# Mutating a nanobody against a DUF551 domain-containing protein

The target is a DUF551 domain-containing protein from Eubacteriales, and the sequence studied here may represent just one of its domains.

Target sequence: MKTVKDAPAVAAAPEWISVKEKLPKDDGYNGTVLATDGSIVITAPSSSVTIDGAITHWMSLPEPPKEKE

The binder is a nanobody (VHH), which starts from this sequence: QVQLVESGGGLVQAGGSLRLSCAVSGRTSSTIAMGWFRQAPGKEREFVAGIVLKMGYTYVADSAKGRFTISRDNAKNSVYLQMDSLKPEDTALYYCAANVGSRVIDLMDEDDYNYWGQGTQVTVSS

The predicted pose of the binder on its target:
Amino acid sequence: MKTVKDAPAVAAAPEWISVKEKLPKDDGYNGTVLATDGSIVITAPSSSVTIDGAITHWMSLPEPPKEKE
Amino acid sequence: QVQLVESGGGLVQAGGSLRLSCAVSGRTSSTIAMGWFRQAPGKEREFVAGIVLKMGYTYVADSAKGRFTISRDNAKNSVYLQMDSLKPEDTALYYCAANVGSRVIDLMDEDDYNYWGQGTQVTVSS
Repeated sequence: MKTVKDAPAVAAAPEWISVKEKLPKDDGYNGTVLATDGSIVITAPSSSVTIDGAITHWMSLPEPPKEKE
Repeated sequence: QVQLVESGGGLVQAGGSLRLSCAVSGRTSSTIAMGWFRQAPGKEREFVAGIVLKMGYTYVADSAKGRFTISRDNAKNSVYLQMDSLKPEDTALYYCAANVGSRVIDLMDEDDYNYWGQGTQVTVSS
């Protein structure tokens, strides 16, 4: 049985990046990030994200919606 | 409802040290983060240091980095600001503040703190 193939494309969700895989500085990013230990989310300077610190995952801030007039 | 009581302020010579304490009472289990802010005469209140209590993340403002340390004592529900190598520019009224109940916190944003102490004066003479 074939489901409808016409489902609209879904934009990729932002994903948490493990500090064990990559730090913000590895992408040259210097700014505010979202950061977490898995239980609470903070905003923090990208320089605060280190391998041995309290932060386990981070992601860059999403850009604002850009539609328009 | 949470109450914050600061202590440890006073007069000290430049180069000296002080330790500020902030005792948290009331419904302390919902307290997520604590911060220290200061306000010198004629200036806006500014962030000094903050801690996310269970996470253990700390951040210290650039003006105090290397000289001030924030720490906690979970058994006493207290947060401390150790201030070393004090300068006359550190003279200010120091406030303890708490975030209760939030799931997303910016330690440096005073609007993220919903409880505040009355402040303790630190005066550093040259």

Residues are numbered sequentially along each chain, without an antibody numbering scheme. The site on the target is largely nonpolar. It comprises strand residues L34, T36 and V41 through P45, loop residues D37, I40, A54 and I55, and the helical S48. All structures and binding effects described here are computed rather than measured, and may be mistaken.

In the starting design, binder CDR2 lays M55, Y57 and Y59 across this surface. CDR3 forms backbone hydrogen bonds with target V41 and T43, much as neighboring strands do in a sheet, while I32 of CDR1 meets target I40. Each design is made from, and compared with, the best one so far, called the template.

## V104P and D109N

Both mutations lie in CDR3, where V104 rests against target V41 and D109 has no stable partner on the target. Together they are computed to be about neutral, and the template stays.

P104 only grazes target V41, which loses its backbone hydrogen bonds to binder R103 and I105. Binder I32 also leaves target I40. New packing, of binder Y57 against target A44 and binder Y59 against target S48, may offset these losses.

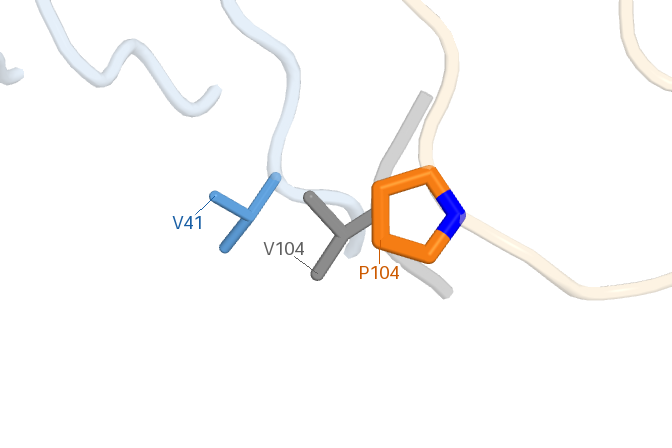
Binder V104P beside target V41, with the old side chain in gray, the new one in orange and the target in blue. The close-ups each come from a single predicted structure, whose polar contacts are dashed; the description keeps to bonds found in a majority of the models.

## I32P and V104P

Prolines replace CDR1 I32, which touches target I40, and CDR3 V104, which touches target V41. The pair is expected to help, and this design becomes the template.

P104 now sits against target L34, V41, I42 and T43. P32 makes no lasting contact, but binder V52 takes up target I40, while binder R103 loses its backbone bond to target V41. Proline's compact, rigid ring plausibly suits this strand surface. Because the same mutation packs poorly alongside D109N, its fit seems to depend on the surrounding loops.

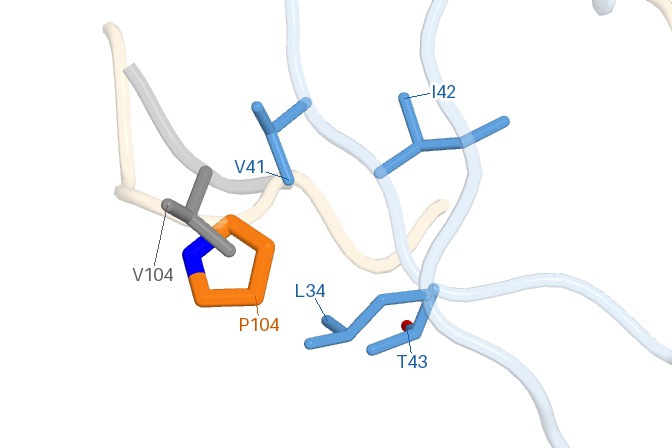
Binder V104P with target L34, V41, I42 and T43.

## K54R and P104V

CDR2 K54, at the fringe of target I40, becomes arginine, and binder P104, seated on target L34 and V41 through T43, reverts to valine. The result is computed to be strongly unfavorable, and neither mutation is kept.

The binder can no longer be placed reliably, so its new contacts are unknown. Losing the proline's rigidity may matter, although valine is tolerated in the starting design and the arginine could also be responsible.

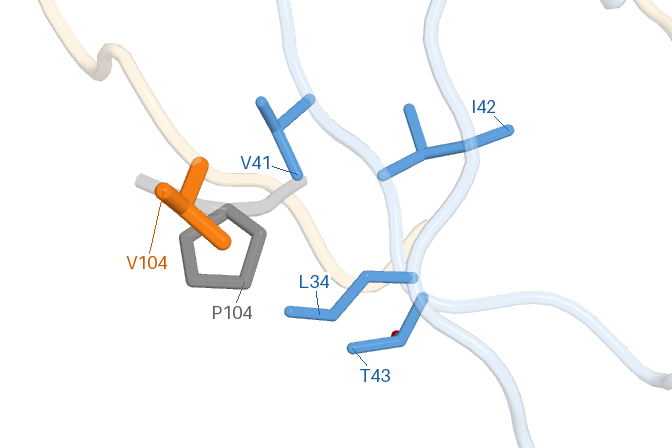
Binder P104V with target L34, V41, I42 and T43.

## M34V and D109N

This design shortens M34 in CDR1 and removes the charge of D109 in CDR3, neither of which steadily touches the target. The combination is computed to be favorable, and both mutations enter the template.

The new side chains also stay off the target, but binder M55 regains contact with target I40 and binder R103 now leans on target V41. An indirect adjustment of the loops is possible, though the contacts do not reveal which mutation matters.

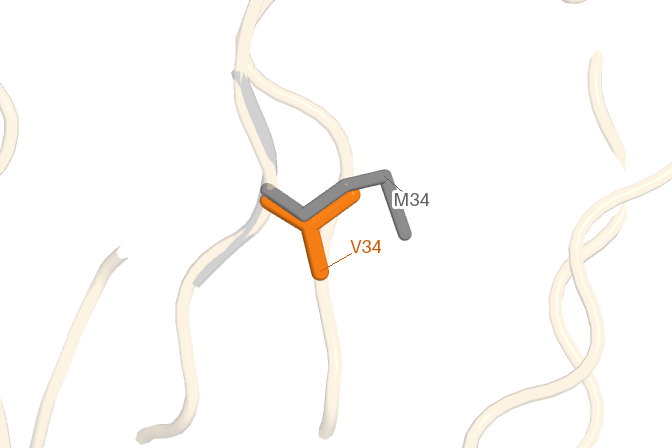
Binder M34V, with no target residue near enough to be drawn.

## T31V, M108F and D111G

In the current template, CDR1 T31 and CDR3 M108 and D111 all lack persistent target contacts. Changing them to valine, phenylalanine and glycine is expected to help, and all three are carried forward.

F108 packs against target P45, and binder V52 shifts from target I40 to I42. V31 and G111 remain outside the interface. Aromatic rings often stack well on proline, which makes F108 an appealing explanation, but its effect is not separated from those of the other mutations.

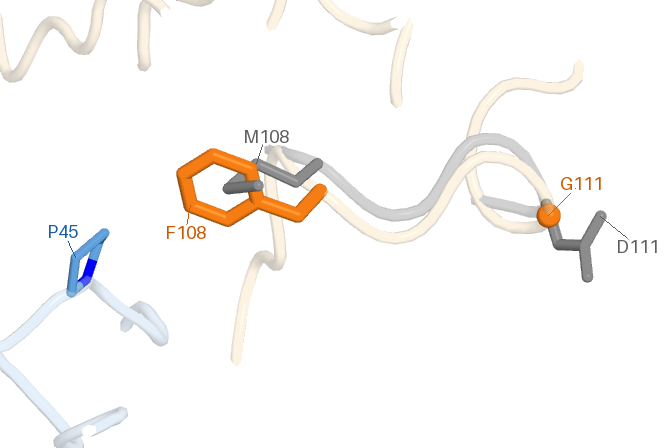
Binder M108F and D111G with target P45.

## M55I, Y57F and F108R

Binder M55 spans target T36, D37, I40, I42, A54 and I55. Nearby in CDR2, Y57 covers target I42, A44, S48 and I55 and hydrogen-bonds to S48, while CDR3 F108 lies on target P45. Substituting isoleucine, phenylalanine and arginine is expected to hurt greatly, so the template is unchanged.

The isoleucine reaches only target D37 and I40, the phenylalanine keeps the packing without the hydrogen bond, and binder V52 leaves target I42. R108 retains target P45 and hydrogen-bonds to target T32, and binder D106 gains packing on target T43. These gains apparently cannot repay the losses in CDR2.

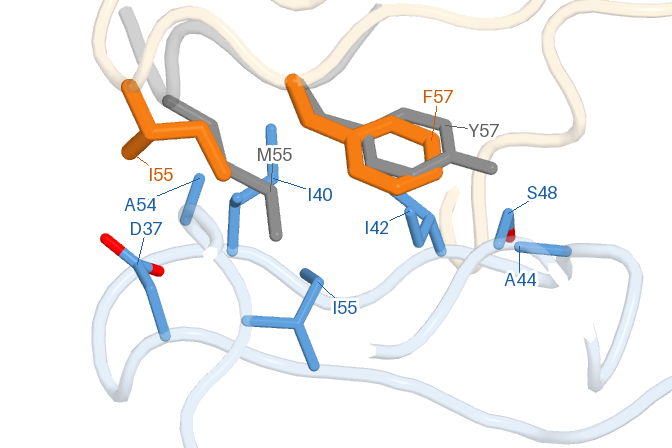
Binder Y57F and M55I with target D37, I40, I42, A44, S48, A54 and I55.

## Y57L and F108T

Here the binder exchanges aromatic rings for smaller side chains at Y57, which bonds to target S48 and covers its nonpolar neighbors, and at F108, which meets target P45. The exchange is computed to be highly unfavorable and is discarded.

No dependable arrangement of the complex emerges. Leucine and threonine may be too small to replace the broad faces of the rings, and leucine offers no hydroxyl.

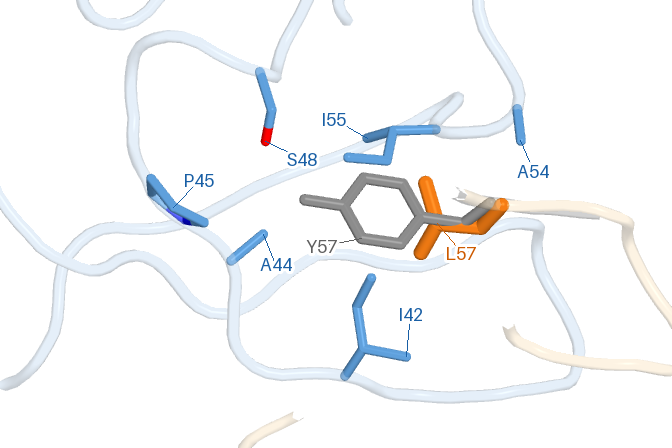
Binder Y57L, laid onto the template's pose, with target I42, A44, P45, S48, A54 and I55.

## M55I and Y57F

These CDR2 mutations return with binder F108 intact, altering M55, which reaches from target T36 to A54 and I55, and Y57, the partner of target S48. They are expected to hurt severely and are not adopted.

Again the isoleucine touches only target D37 and I40, the bond to target S48 disappears, and binder V52 loses target I42. The pair is therefore damaging even without F108R. A short, branched side chain probably cannot follow methionine's extended path, although the missing hydroxyl may share the blame.

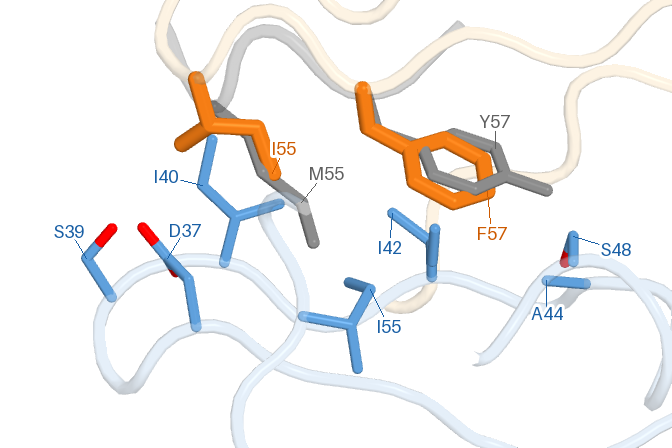
Binder Y57F and M55I with target D37, S39, I40, I42, A44, S48 and I55.

## Y59F, R103S and P104L

CDR2 Y59 contacts target P45, while in CDR3, R103 brushes target V41 and P104 nestles against target L34 and V41 through T43. Mutating the three is computed to be very unfavorable, leaving the template in place.

The modelled complex is too uncertain to yield contacts. Leucine may loosen the backbone that proline holds beside the target strand, but the lost hydroxyl or charge could also contribute.

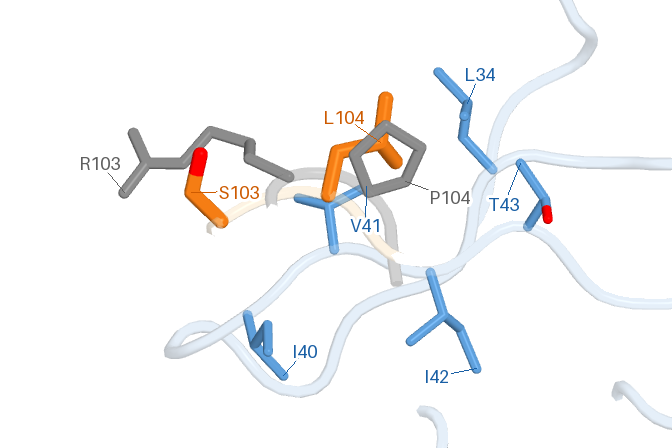
Binder P104L and R103S with target L34 and I40 through T43.

## Y59N and I105F

Asparagine replaces binder Y59, which lies against target P45, and phenylalanine replaces binder I105, whose backbone bonds to target V41 and T43. This design is expected to hurt binding substantially and is set aside.

Its position on the target is unresolved. A small polar residue would cover the proline poorly, and a bulky ring might disturb the backbone pairing, but both explanations are conjecture.

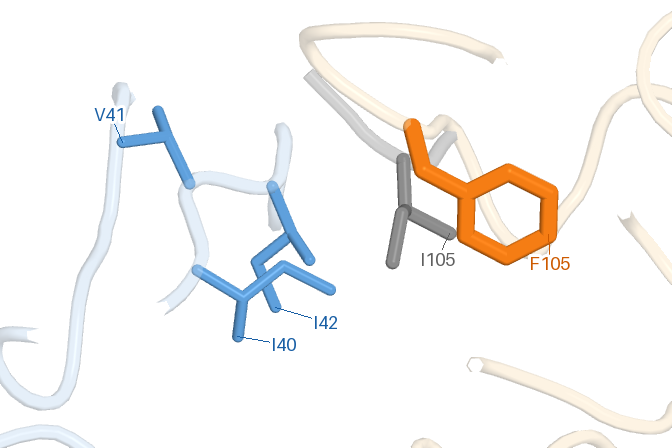
Binder I105F with target I40, V41 and I42.

## M55R and Y57L

Binder M55 and Y57, which share target I42 and I55 among their contacts, become arginine and leucine. The computed effect is strongly unfavorable, and the template keeps both original residues.

No trustworthy binding geometry is found. Arginine would bring a charge into a mostly hydrophobic patch, a cost that nearby target D37 may not offset, while leucine gives up both the ring and the bond to target S48.

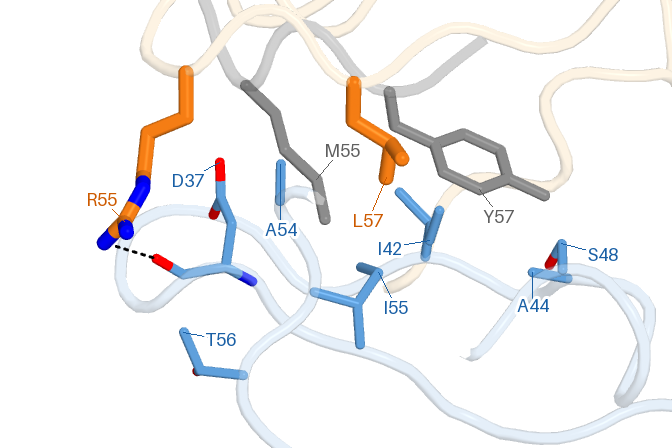
Binder M55R and Y57L with target D37, I42, A44, S48, A54, I55 and T56.

## K54H and I105V

Histidine takes the place of CDR2 K54, which skims target I40, and valine shortens CDR3 I105, the backbone partner of target V41 and T43. The mutations are expected to hurt and are dropped.

H54 has no sustained contact. V105 preserves the backbone bonds and adds packing against target I40 and I42, and binder V52 also gains target I40. The contacts do not readily explain the decline, and show that added packing need not improve a prediction.

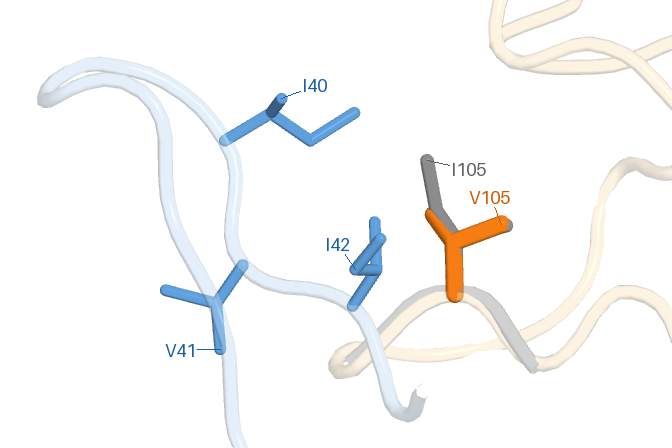
Binder I105V with target I40, V41 and I42.

## V52I and M55F

Two CDR2 side chains grow: V52, which meets target I42, and M55, which stretches over the adjoining patch, including target T36, I40 and A54. Enlarging both is computed to be highly unfavorable, and the template stands.

The binder has no convincing placement. Since both replacements remain hydrophobic, shape is a likelier problem than polarity, perhaps through crowding around target I42.

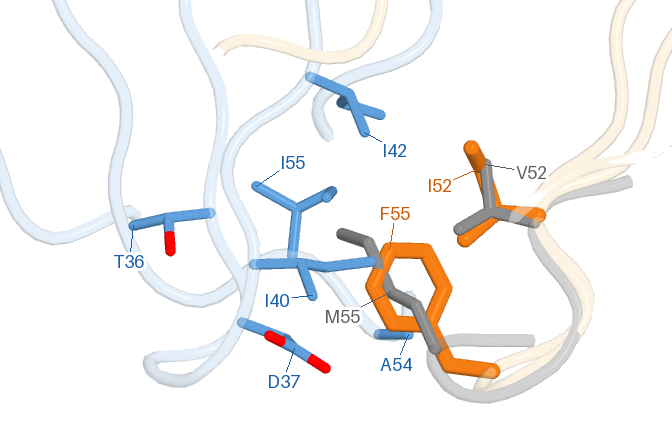
Binder M55F and V52I with target T36, D37, I40, I42, A54 and I55.

## Y57F and R103G

This design removes the hydroxyl of binder Y57, the hydrogen-bond partner of target S48, and the side chain of binder R103, which scarcely reaches target V41. It is expected to hurt greatly and is not retained.

F57 keeps the ring's contacts but loses the bond, and target T43 loses both its packing with binder P104 and its hydrogen bond to binder D106. Every design containing Y57F fares poorly, suggesting that the hydroxyl matters, though here glycine may also slacken CDR3.

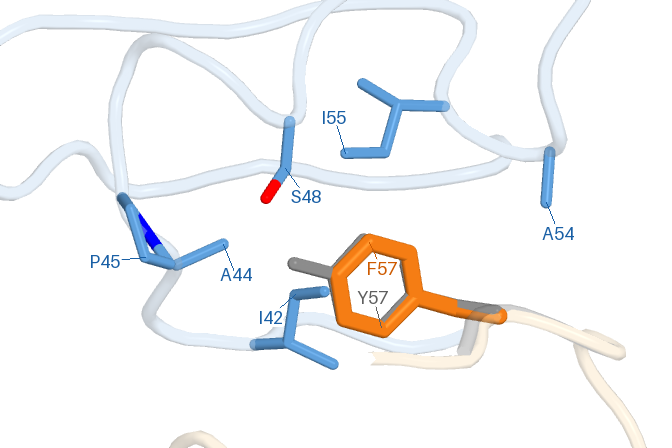
Binder Y57F with target I42, A44, P45, S48, A54 and I55.

## V52G and Y57R

In CDR2, V52 and Y57 both contact target I42, and Y57 extends to target A44, S48 and I55. Glycine and arginine at these positions are computed to be very unfavorable, so neither is carried forward.

The prediction does not settle on a reliable complex. Deleting one nonpolar side chain and placing a charge nearby probably leaves target I42 without a suitable partner.

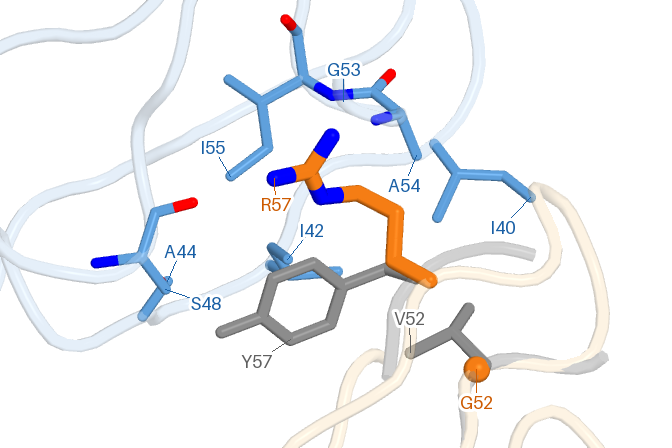
Binder Y57R and V52G, laid onto the template's pose, with target residues including I40, I42, A44, S48 and I55.

## G56V, Y59I and F108W

Binder G56 lies at the edge of target A54, while binder Y59 and F108 both meet target P45. Introducing valine, isoleucine and tryptophan is expected to hurt severely, and the template is kept.

New contacts cannot be assigned with confidence. Valine may strain a CDR2 turn that glycine accommodates, or the reshaped side chains may fit poorly around target P45.

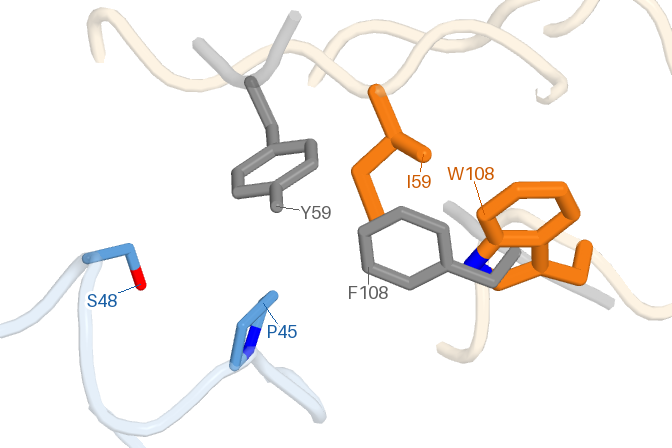
Binder F108W and Y59I with target P45 and S48.

## The design carrying T31V, I32P, M34V, V104P, M108F, D109N and D111G

The best design overall is the template formed by adding T31V, M108F and D111G. Its accumulated mutations are computed to be strongly favorable relative to the start, although its predicted interface carries only moderate confidence.

Its sequence is: QVQLVESGGGLVQAGGSLRLSCAVSGRTSSVPAVGWFRQAPGKEREFVAGIVLKMGYTYVADSAKGRFTISRDNAKNSVYLQMDSLKPEDTALYYCAANVGSRPIDLFNEGDYNYWGQGTQVTVSS

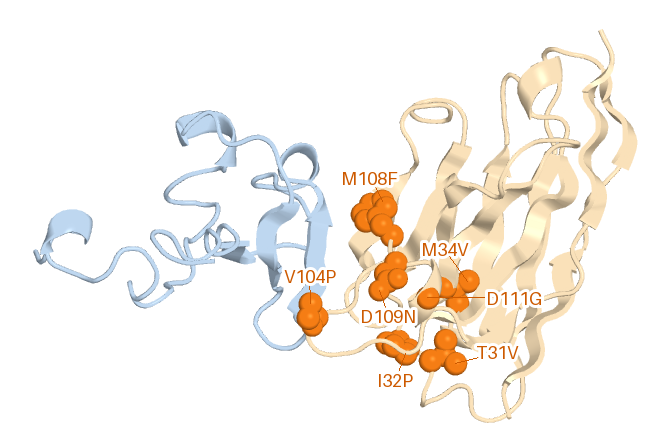
The whole final complex, with the target in pale blue, the binder in pale orange and side chains that differ from the start as orange spheres.

## What the predictions favor at this site

The predictions favor a binder that pairs its CDR3 backbone with the target strand and covers the neighboring hydrophobic surface with CDR2. In CDR3, this means a compact proline at 104 against target L34 and V41 through T43, isoleucine at 105 with its backbone bonded to target V41 and T43, and aspartate at 106 bonded to target T43. Aromatic binder residues Y59 and F108 cover target P45.

In CDR2, the preferred side chains are a small hydrophobic valine at 52 against target I42, a long, flexible methionine at 55 reaching from target T36 to I55, and a tyrosine at 57 that combines ring packing with a hydrogen bond to target S48. Residues outside the interface may help by positioning the loops.

The predictions disfavor designs that place charge, branching or extra bulk at binder position 55, strip the ring or hydroxyl from Y57, or replace V52, Y59, P104 or I105. Because every design changes several residues at once, these preferences are firmer for combinations than for any single mutation.